# Fitting a nanobody to a charged site on a putative endonuclease

How can a binder grip a surface where long, charged side chains surround small nonpolar patches? Burying a patch is favorable, but any charge that loses its water along the way needs a new partner. This is the problem posed by an arginine-rich site on a putative endonuclease from Myxococcota.

Target sequence: MPERRYTVYLLRCADGSLYAGITDDLARRLATHNAGKGAKYTRARLPVEVAWKRGQQLPRHARQLEYALKALRRADKERLVAGDLALWRRLRRLAVTPL

Starting nanobody: EVQLVESGGGLVQAGGSLRLSCAASGFTVRYWPMGWYRQAPGKQRVVVASIKTTGSTYYSNSVKGRFTISRDNAKNTVYLQMNSLKPEDTAVYYCAKLIVVGGDDDNEYLNYWGQGTQVTVSS

Predicted structure:
Amino acid sequence: MPERRYTVYLLRCADGSLYAGITDDLARRLATHNAGKGAKYTRARLPVEVAWKRGQQLPRHARQLEYALKALRRADKERLVAGDLALWRRLRRLAVTPL
Amino acid sequence: EVQLVESGGGLVQAGGSLRLSCAASGFTVRYWPMGWYRQAPGKQRVVVASIKTTGSTYYSNSVKGRFTISRDNAKNTVYLQMNSLKPEDTAVYYCAKLIVVGGDDDNEYLNYWGQGTQVTVSS
């Protein structure tokens, strides 16, 4: 059976902060967040919008990318939203390198 | 609902100046990369200028030194100051809200577009 593909994403929250997540269905996940049925962090900061995304990730890689994104400082998340390709490439390399 | 309304276009002689405005609603421009694109008759829509959330700017080579992108966060508005206009600048100009997407090795953008404003530069 084909492996499910995931999207890793950053949401812009109403207070201007950025929330990192992964999902196999971004449209549904965004609606869940905005209905107040998502994470505690986003429920306090609605509405949220997708500010950055990278699709077609294998499940293992998506989990590693989510962990790496959540560990980033706010300034580095802002660099990703601003299109810093070198930072994205570095994060992806760390996530997809075999252990 | 995201809305972008461009204004300030018109007819101008070569060497003249125009300032385009993009009034945004449904989102806060300071939190989003924004851009100006243009489409000449029979051609593809191409980027002219963009401004990142950090304030950093990009300009295409054809407009660098002549055009300036800026934003006024209090008015939720993005501007394009166009100086030293040439007939080649004749196009419909579009404001865009940008979302960084793409694959493993590139950036792509999902764009939310305005209706556009016509700029016509006569010789």

Structures and outcomes alike are computed rather than measured, with each effect judged by comparing how predicted interfaces score. Each variant is made from the best design so far, called the reference, and compared with it. Numbering is sequential along each chain, and residues belong to the nanobody unless marked as the target's.

## R30S + D105N

R30 in CDR1 has no lasting target contact, while D105 in CDR3 makes a salt bridge and a backbone hydrogen bond with target R89. What happens when both become neutral?

The variant ranks better and becomes the reference. N105 hydrogen-bonds to target R89, S30 remains unengaged, and P33 now touches target V81. The salt bridge seems dispensable, though neither mutation can be credited alone.

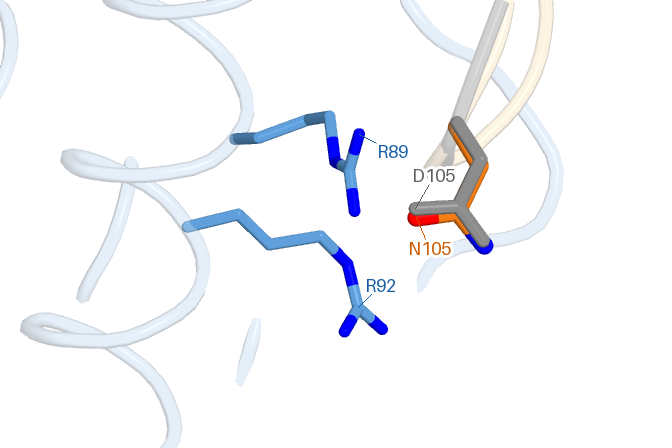
D105N near target R89 and R92, with the old side chain gray, the new one orange and target residues blue. In every panel, a dashed line is a polar contact in that particular model; the description keeps to bonds found in a majority of the models.

## T53D

T53 in CDR2 only grazes target E78, V81 and A82. How does aspartate fare beside this helix?

Predicted binding is far weaker, and no reliable pose emerges. Repulsion from target E78 may contribute, at least in this sequence background.

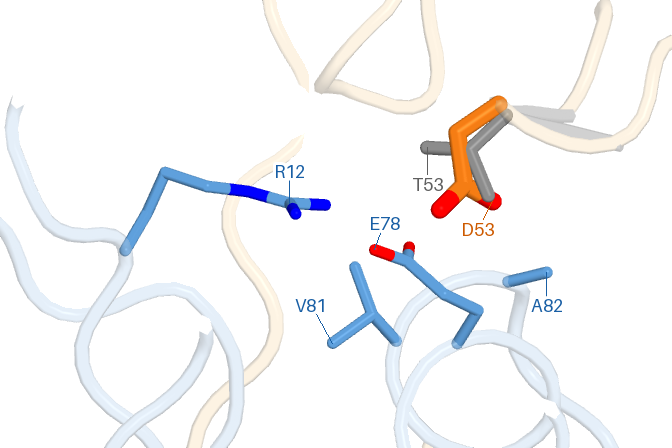
T53D overlaid on the reference pose, with target R12, E78, V81 and A82.

## T53D + N105D

What if that mutation beside the helix is paired with returning N105, which hydrogen-bonds to target R89, to aspartate?

This variant ranks far worse and cannot be placed with confidence. Restoring the CDR3 charge evidently does not compensate for D53.

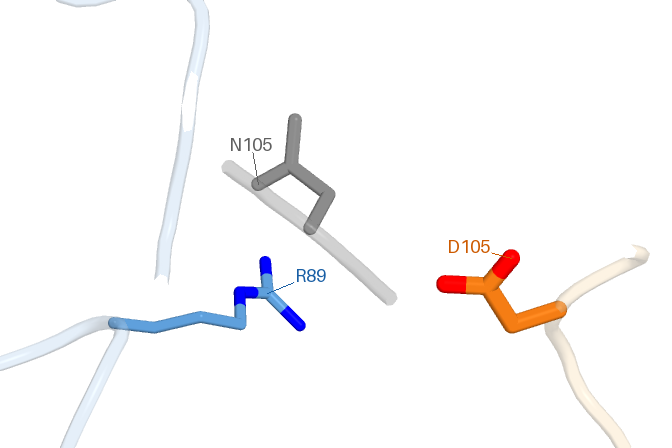
N105D overlaid on the reference pose, with target R89.

## K97T

K97 in CDR3 forms a salt bridge with target E49. Can threonine stand in?

The predicted effect is strongly negative. The pose is uncertain, but a short, neutral side chain presumably cannot replace the ion pair.

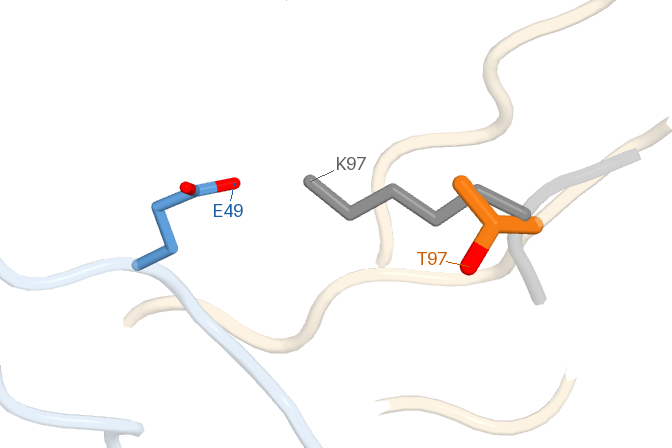
K97T overlaid on the reference pose, with target E49.

## W32K + I99F

W32 in CDR1 lies against target R12, E49, V50 and A51, and I99 in CDR3 shares the last two. How do lysine and phenylalanine suit this patch?

The pair is far inferior by the score, with no dependable pose. Lysine may be repelled by target R12, or phenylalanine may crowd the strand.

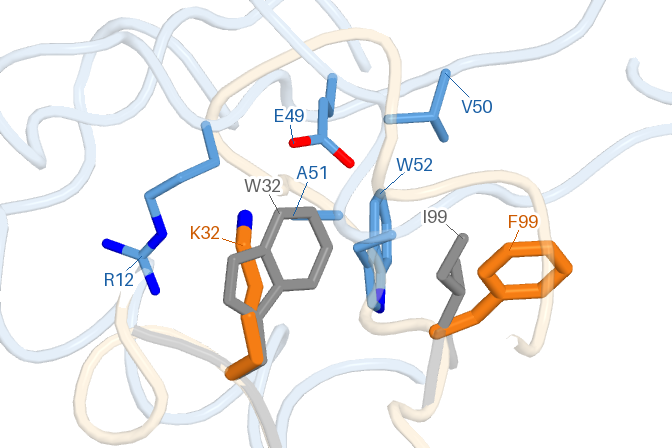
W32K + I99F overlaid on the reference pose, with target R12 and E49 through W52.

## N107D

N107 in CDR3 hydrogen-bonds to target R54 and the backbone of target G83. What does an acid of nearly identical shape do?

It is predicted to destabilize the complex greatly, leaving the pose unresolved. Aspartate could attract the arginine, but it lacks the amide donor that the target's backbone probably requires.

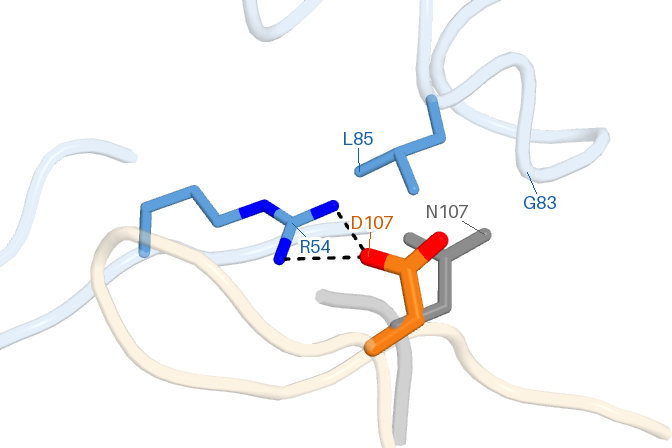
N107D with target R54, G83 and L85.

## T53D + N105D + D106S

T53 skims the target helix, N105 bonds to target R89, and D106 in CDR3 makes a backbone hydrogen bond with target R54. What if all three change?

Predicted binding is stronger, and this becomes the reference. D53 forms a salt bridge with target R12, rests against target V81 and A82, and hydrogen-bonds to the latter's backbone, despite the nearby charge of target E78. T54 now touches that glutamate. D105 and S106 make backbone bonds to target R89 and R54 respectively, while V100 loses contact with target G83 and V101 loses its bond to target R54.

Only D106S separates this variant from T53D + N105D, so serine makes the difference in this background. Charge placement may matter more than the total, since T53D alone gives the same net charge.

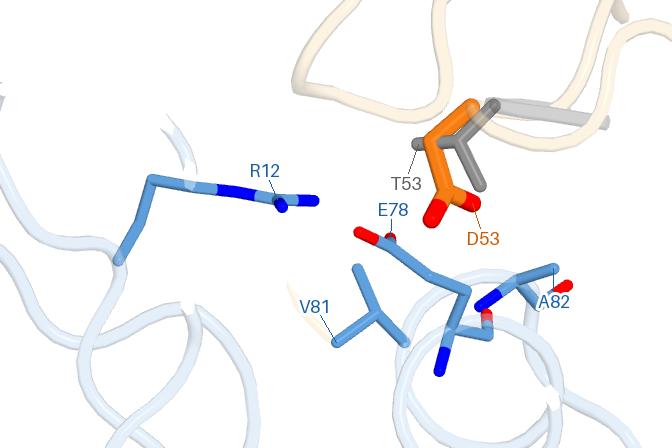
T53D with target R12, E78, V81 and A82.

## I99A + G102S

In CDR3, I99 touches target A51, and G102 bonds through its backbone to target R54. What follows from trimming one and enlarging the other?

The variant ranks far worse and has no trustworthy pose. Alanine may leave a gap, or serine may hinder a bend that glycine allows.

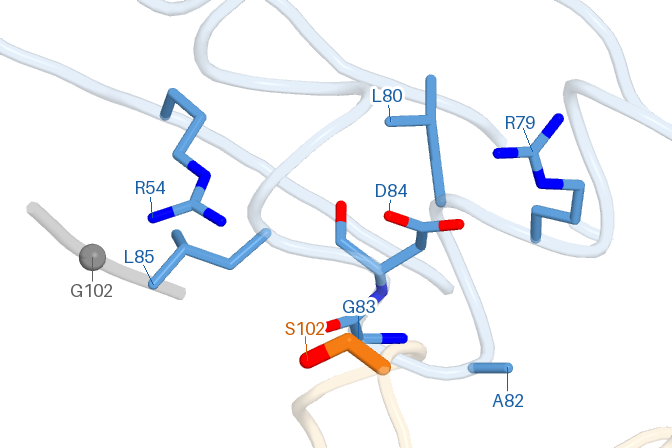
G102S overlaid on the reference pose, with target residues including R54 and G83.

## P33A + D104L + N107D

P33 in CDR1 meets target V81. D104 hydrogen-bonds to target Q57 and W88 and leans on target R92, while N107 engages target R54, G83 and L85. How does replacing all three turn out?

Predicted binding is much weaker, with no clear placement. N107D was damaging alone and may suffice to explain this, so the other mutations cannot be judged.

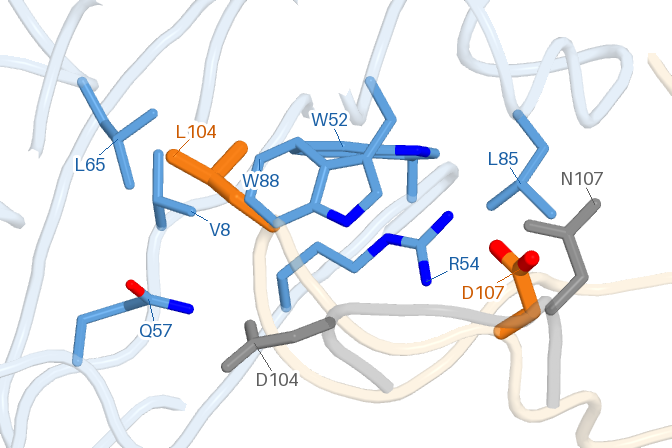
D104L + N107D overlaid on the reference pose, with target residues including R54, Q57, L85 and W88.

## V100G

V100 rests on target W52 and pairs backbone to backbone with target K53. Does its side chain matter?

Removing it has a large negative predicted effect, and the pose becomes uncertain. Glycine can still make backbone bonds, so lost nonpolar contact and added flexibility are the likely costs.

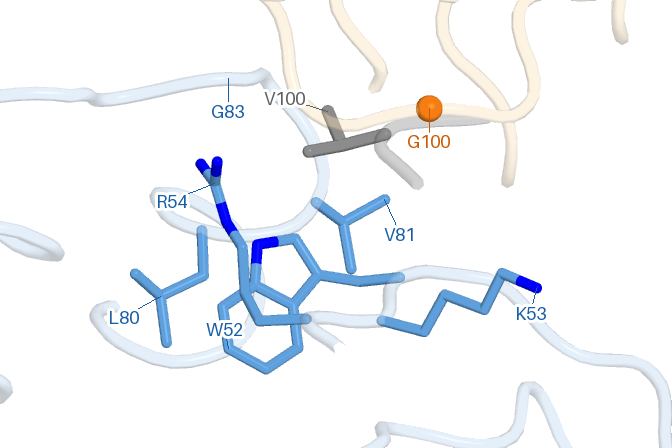
V100G overlaid on the reference pose, with target residues including W52 and K53.

## Y31A + D104E + S106M

Y31 in CDR1 covers target R12 and G16, D104 contacts target Q57, W88 and R92, and S106 bonds to target R54. What comes of removing the ring and lengthening the other two?

The result is far inferior by the score and lacks a reliable pose. Lost aromatic contact and crowding in CDR3 are both plausible causes.

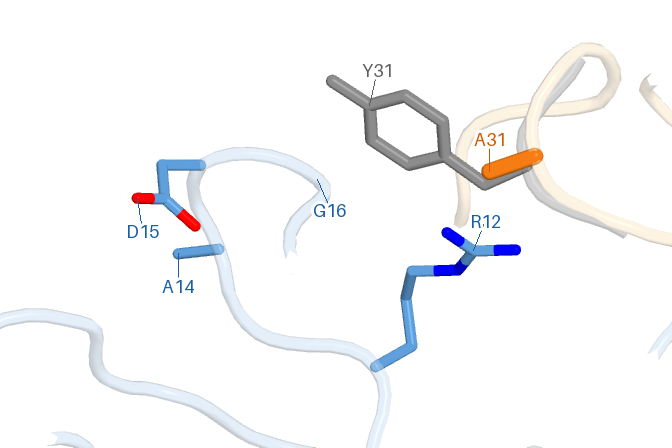
Y31A overlaid on the reference pose, with target R12, A14, D15 and G16.

## V100E + V101E

These valines lie along target W52 and K53. Would glutamates suit a strand that carries basic residues?

They are predicted to destabilize the complex severely, and no convincing pose results. Stripping water from the new acids probably costs more than nearby positive charges repay.

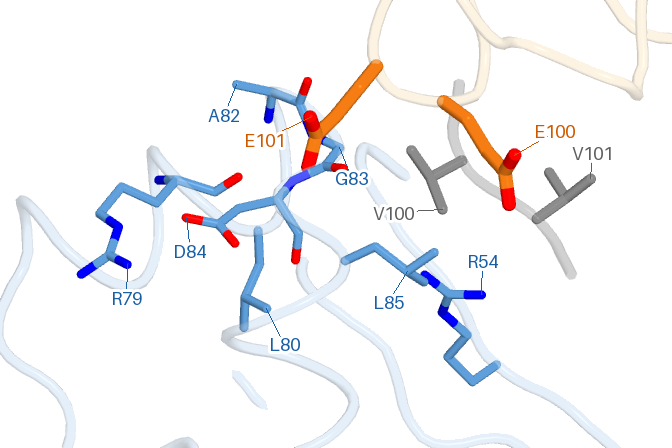
V100E + V101E overlaid on the reference pose, with target residues including R54, L80 and G83.

## T54V + V101M

T54 in CDR2 touches target E78, and V101 touches target K53. What is the effect of adding nonpolar surface at both?

The variant ranks worse. M101 keeps its contact and adds a backbone bond to target R54, and V100 regains target G83. However, V54 disengages, and D53 loses its salt bridge to target R12, its contact with target V81 and its bond to target A82. The CDR2 losses appear to outweigh the CDR3 gains.

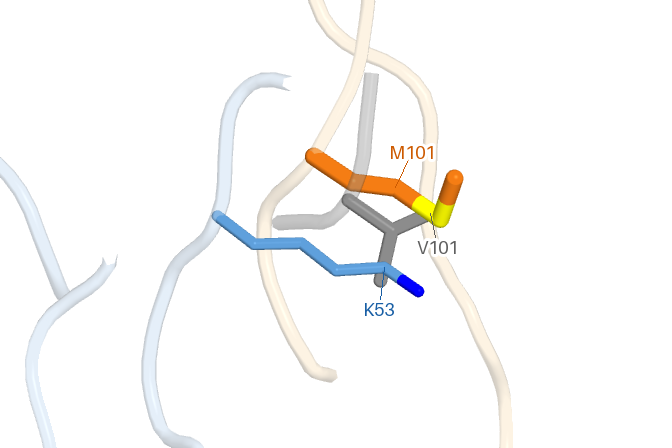
V101M with target K53.

## N111H

N111, late in CDR3, has no persistent contact with the target. Does histidine make a difference?

It is superior by the score and is carried into the reference. H111 has no lasting target partner either, so the contacts do not explain the gain.

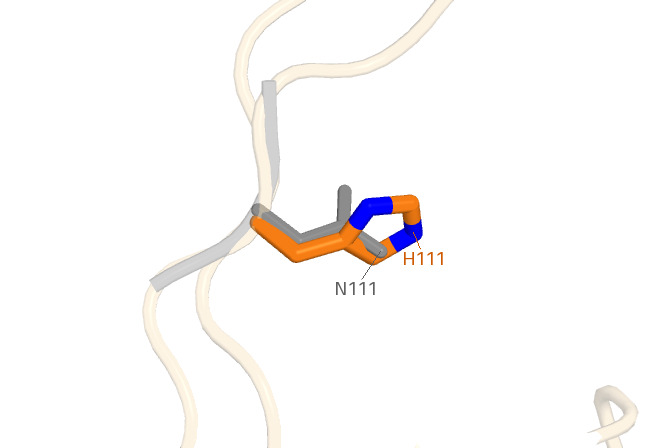
N111H, with no target residue close enough to draw.

## W32N

Can a small amide take over where W32 spans target R12, E49, V50 and A51?

Predicted binding is far weaker, with no settled pose. This single mutation suggests that the broad ring supplies contact that a small polar group cannot.

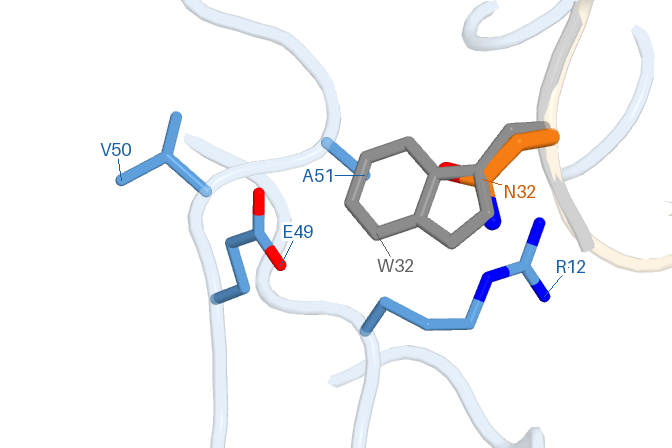
W32N overlaid on the reference pose, with target R12, E49, V50 and A51.

## W32K + T54Q + D105Y

W32 covers that same patch, T54 meets target E78, and D105 now pairs with the charge of target R92 while bonding to target R89. How do lysine, glutamine and tyrosine compare?

They rank far worse, and the placement is unreliable. Losing tryptophan is a likely cause, consistent with its other replacements, though the accompanying mutations may contribute.

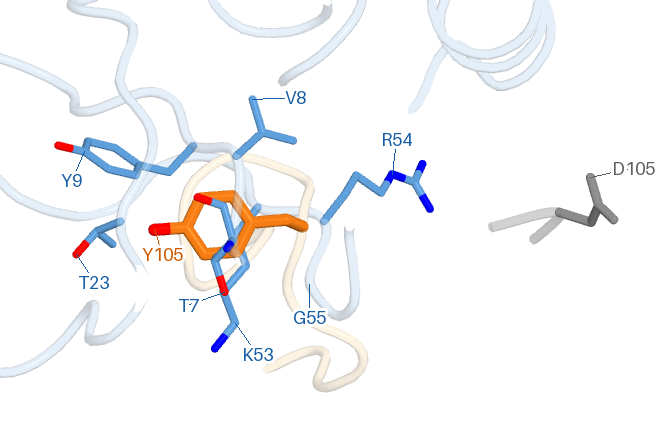
D105Y overlaid on the reference pose, with target residues including K53, R54 and G55.

## What this target asks of a binder

The best design overall carries R30S + T53D + D106S + N111H, with position 105 back at aspartate. It ranks far better than the start, and its interface is predicted with confidence.

Final sequence: EVQLVESGGGLVQAGGSLRLSCAASGFTVSYWPMGWYRQAPGKQRVVVASIKDTGSTYYSNSVKGRFTISRDNAKNTVYLQMNSLKPEDTAVYYCAKLIVVGGDDSNEYLHYWGQGTQVTVSS

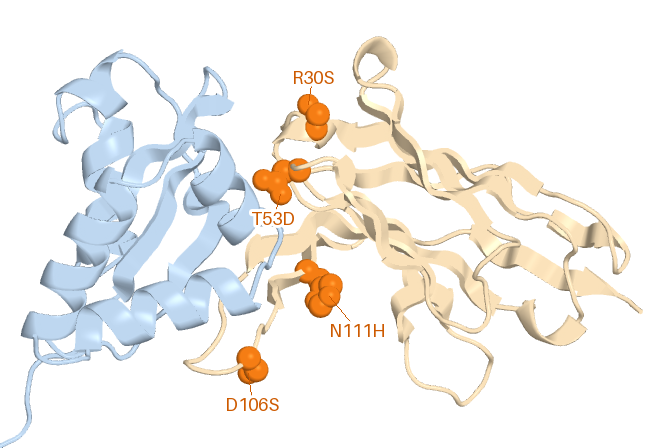
The final complex, with the target pale blue, the nanobody pale orange and side chains that differ from the start as orange spheres.

The predictions favor aromatic and branched nonpolar side chains over the target's strands. Single mutations support W32 and V100, while the case for Y31, I99 and V101 rests on contacts and combined mutations. Around this core, they favor specific polar partners: a long positive side chain at 97 for target E49, and an amide at 107 for target R54 and G83.

Aspartate at 53 can pair with target R12, but is favored only in designs that also have serine at 106. Histidine is preferred at 111, for unclear reasons. The predictions argue against shrinking or charging the nonpolar core, and against adding acids simply because the target is rich in arginine.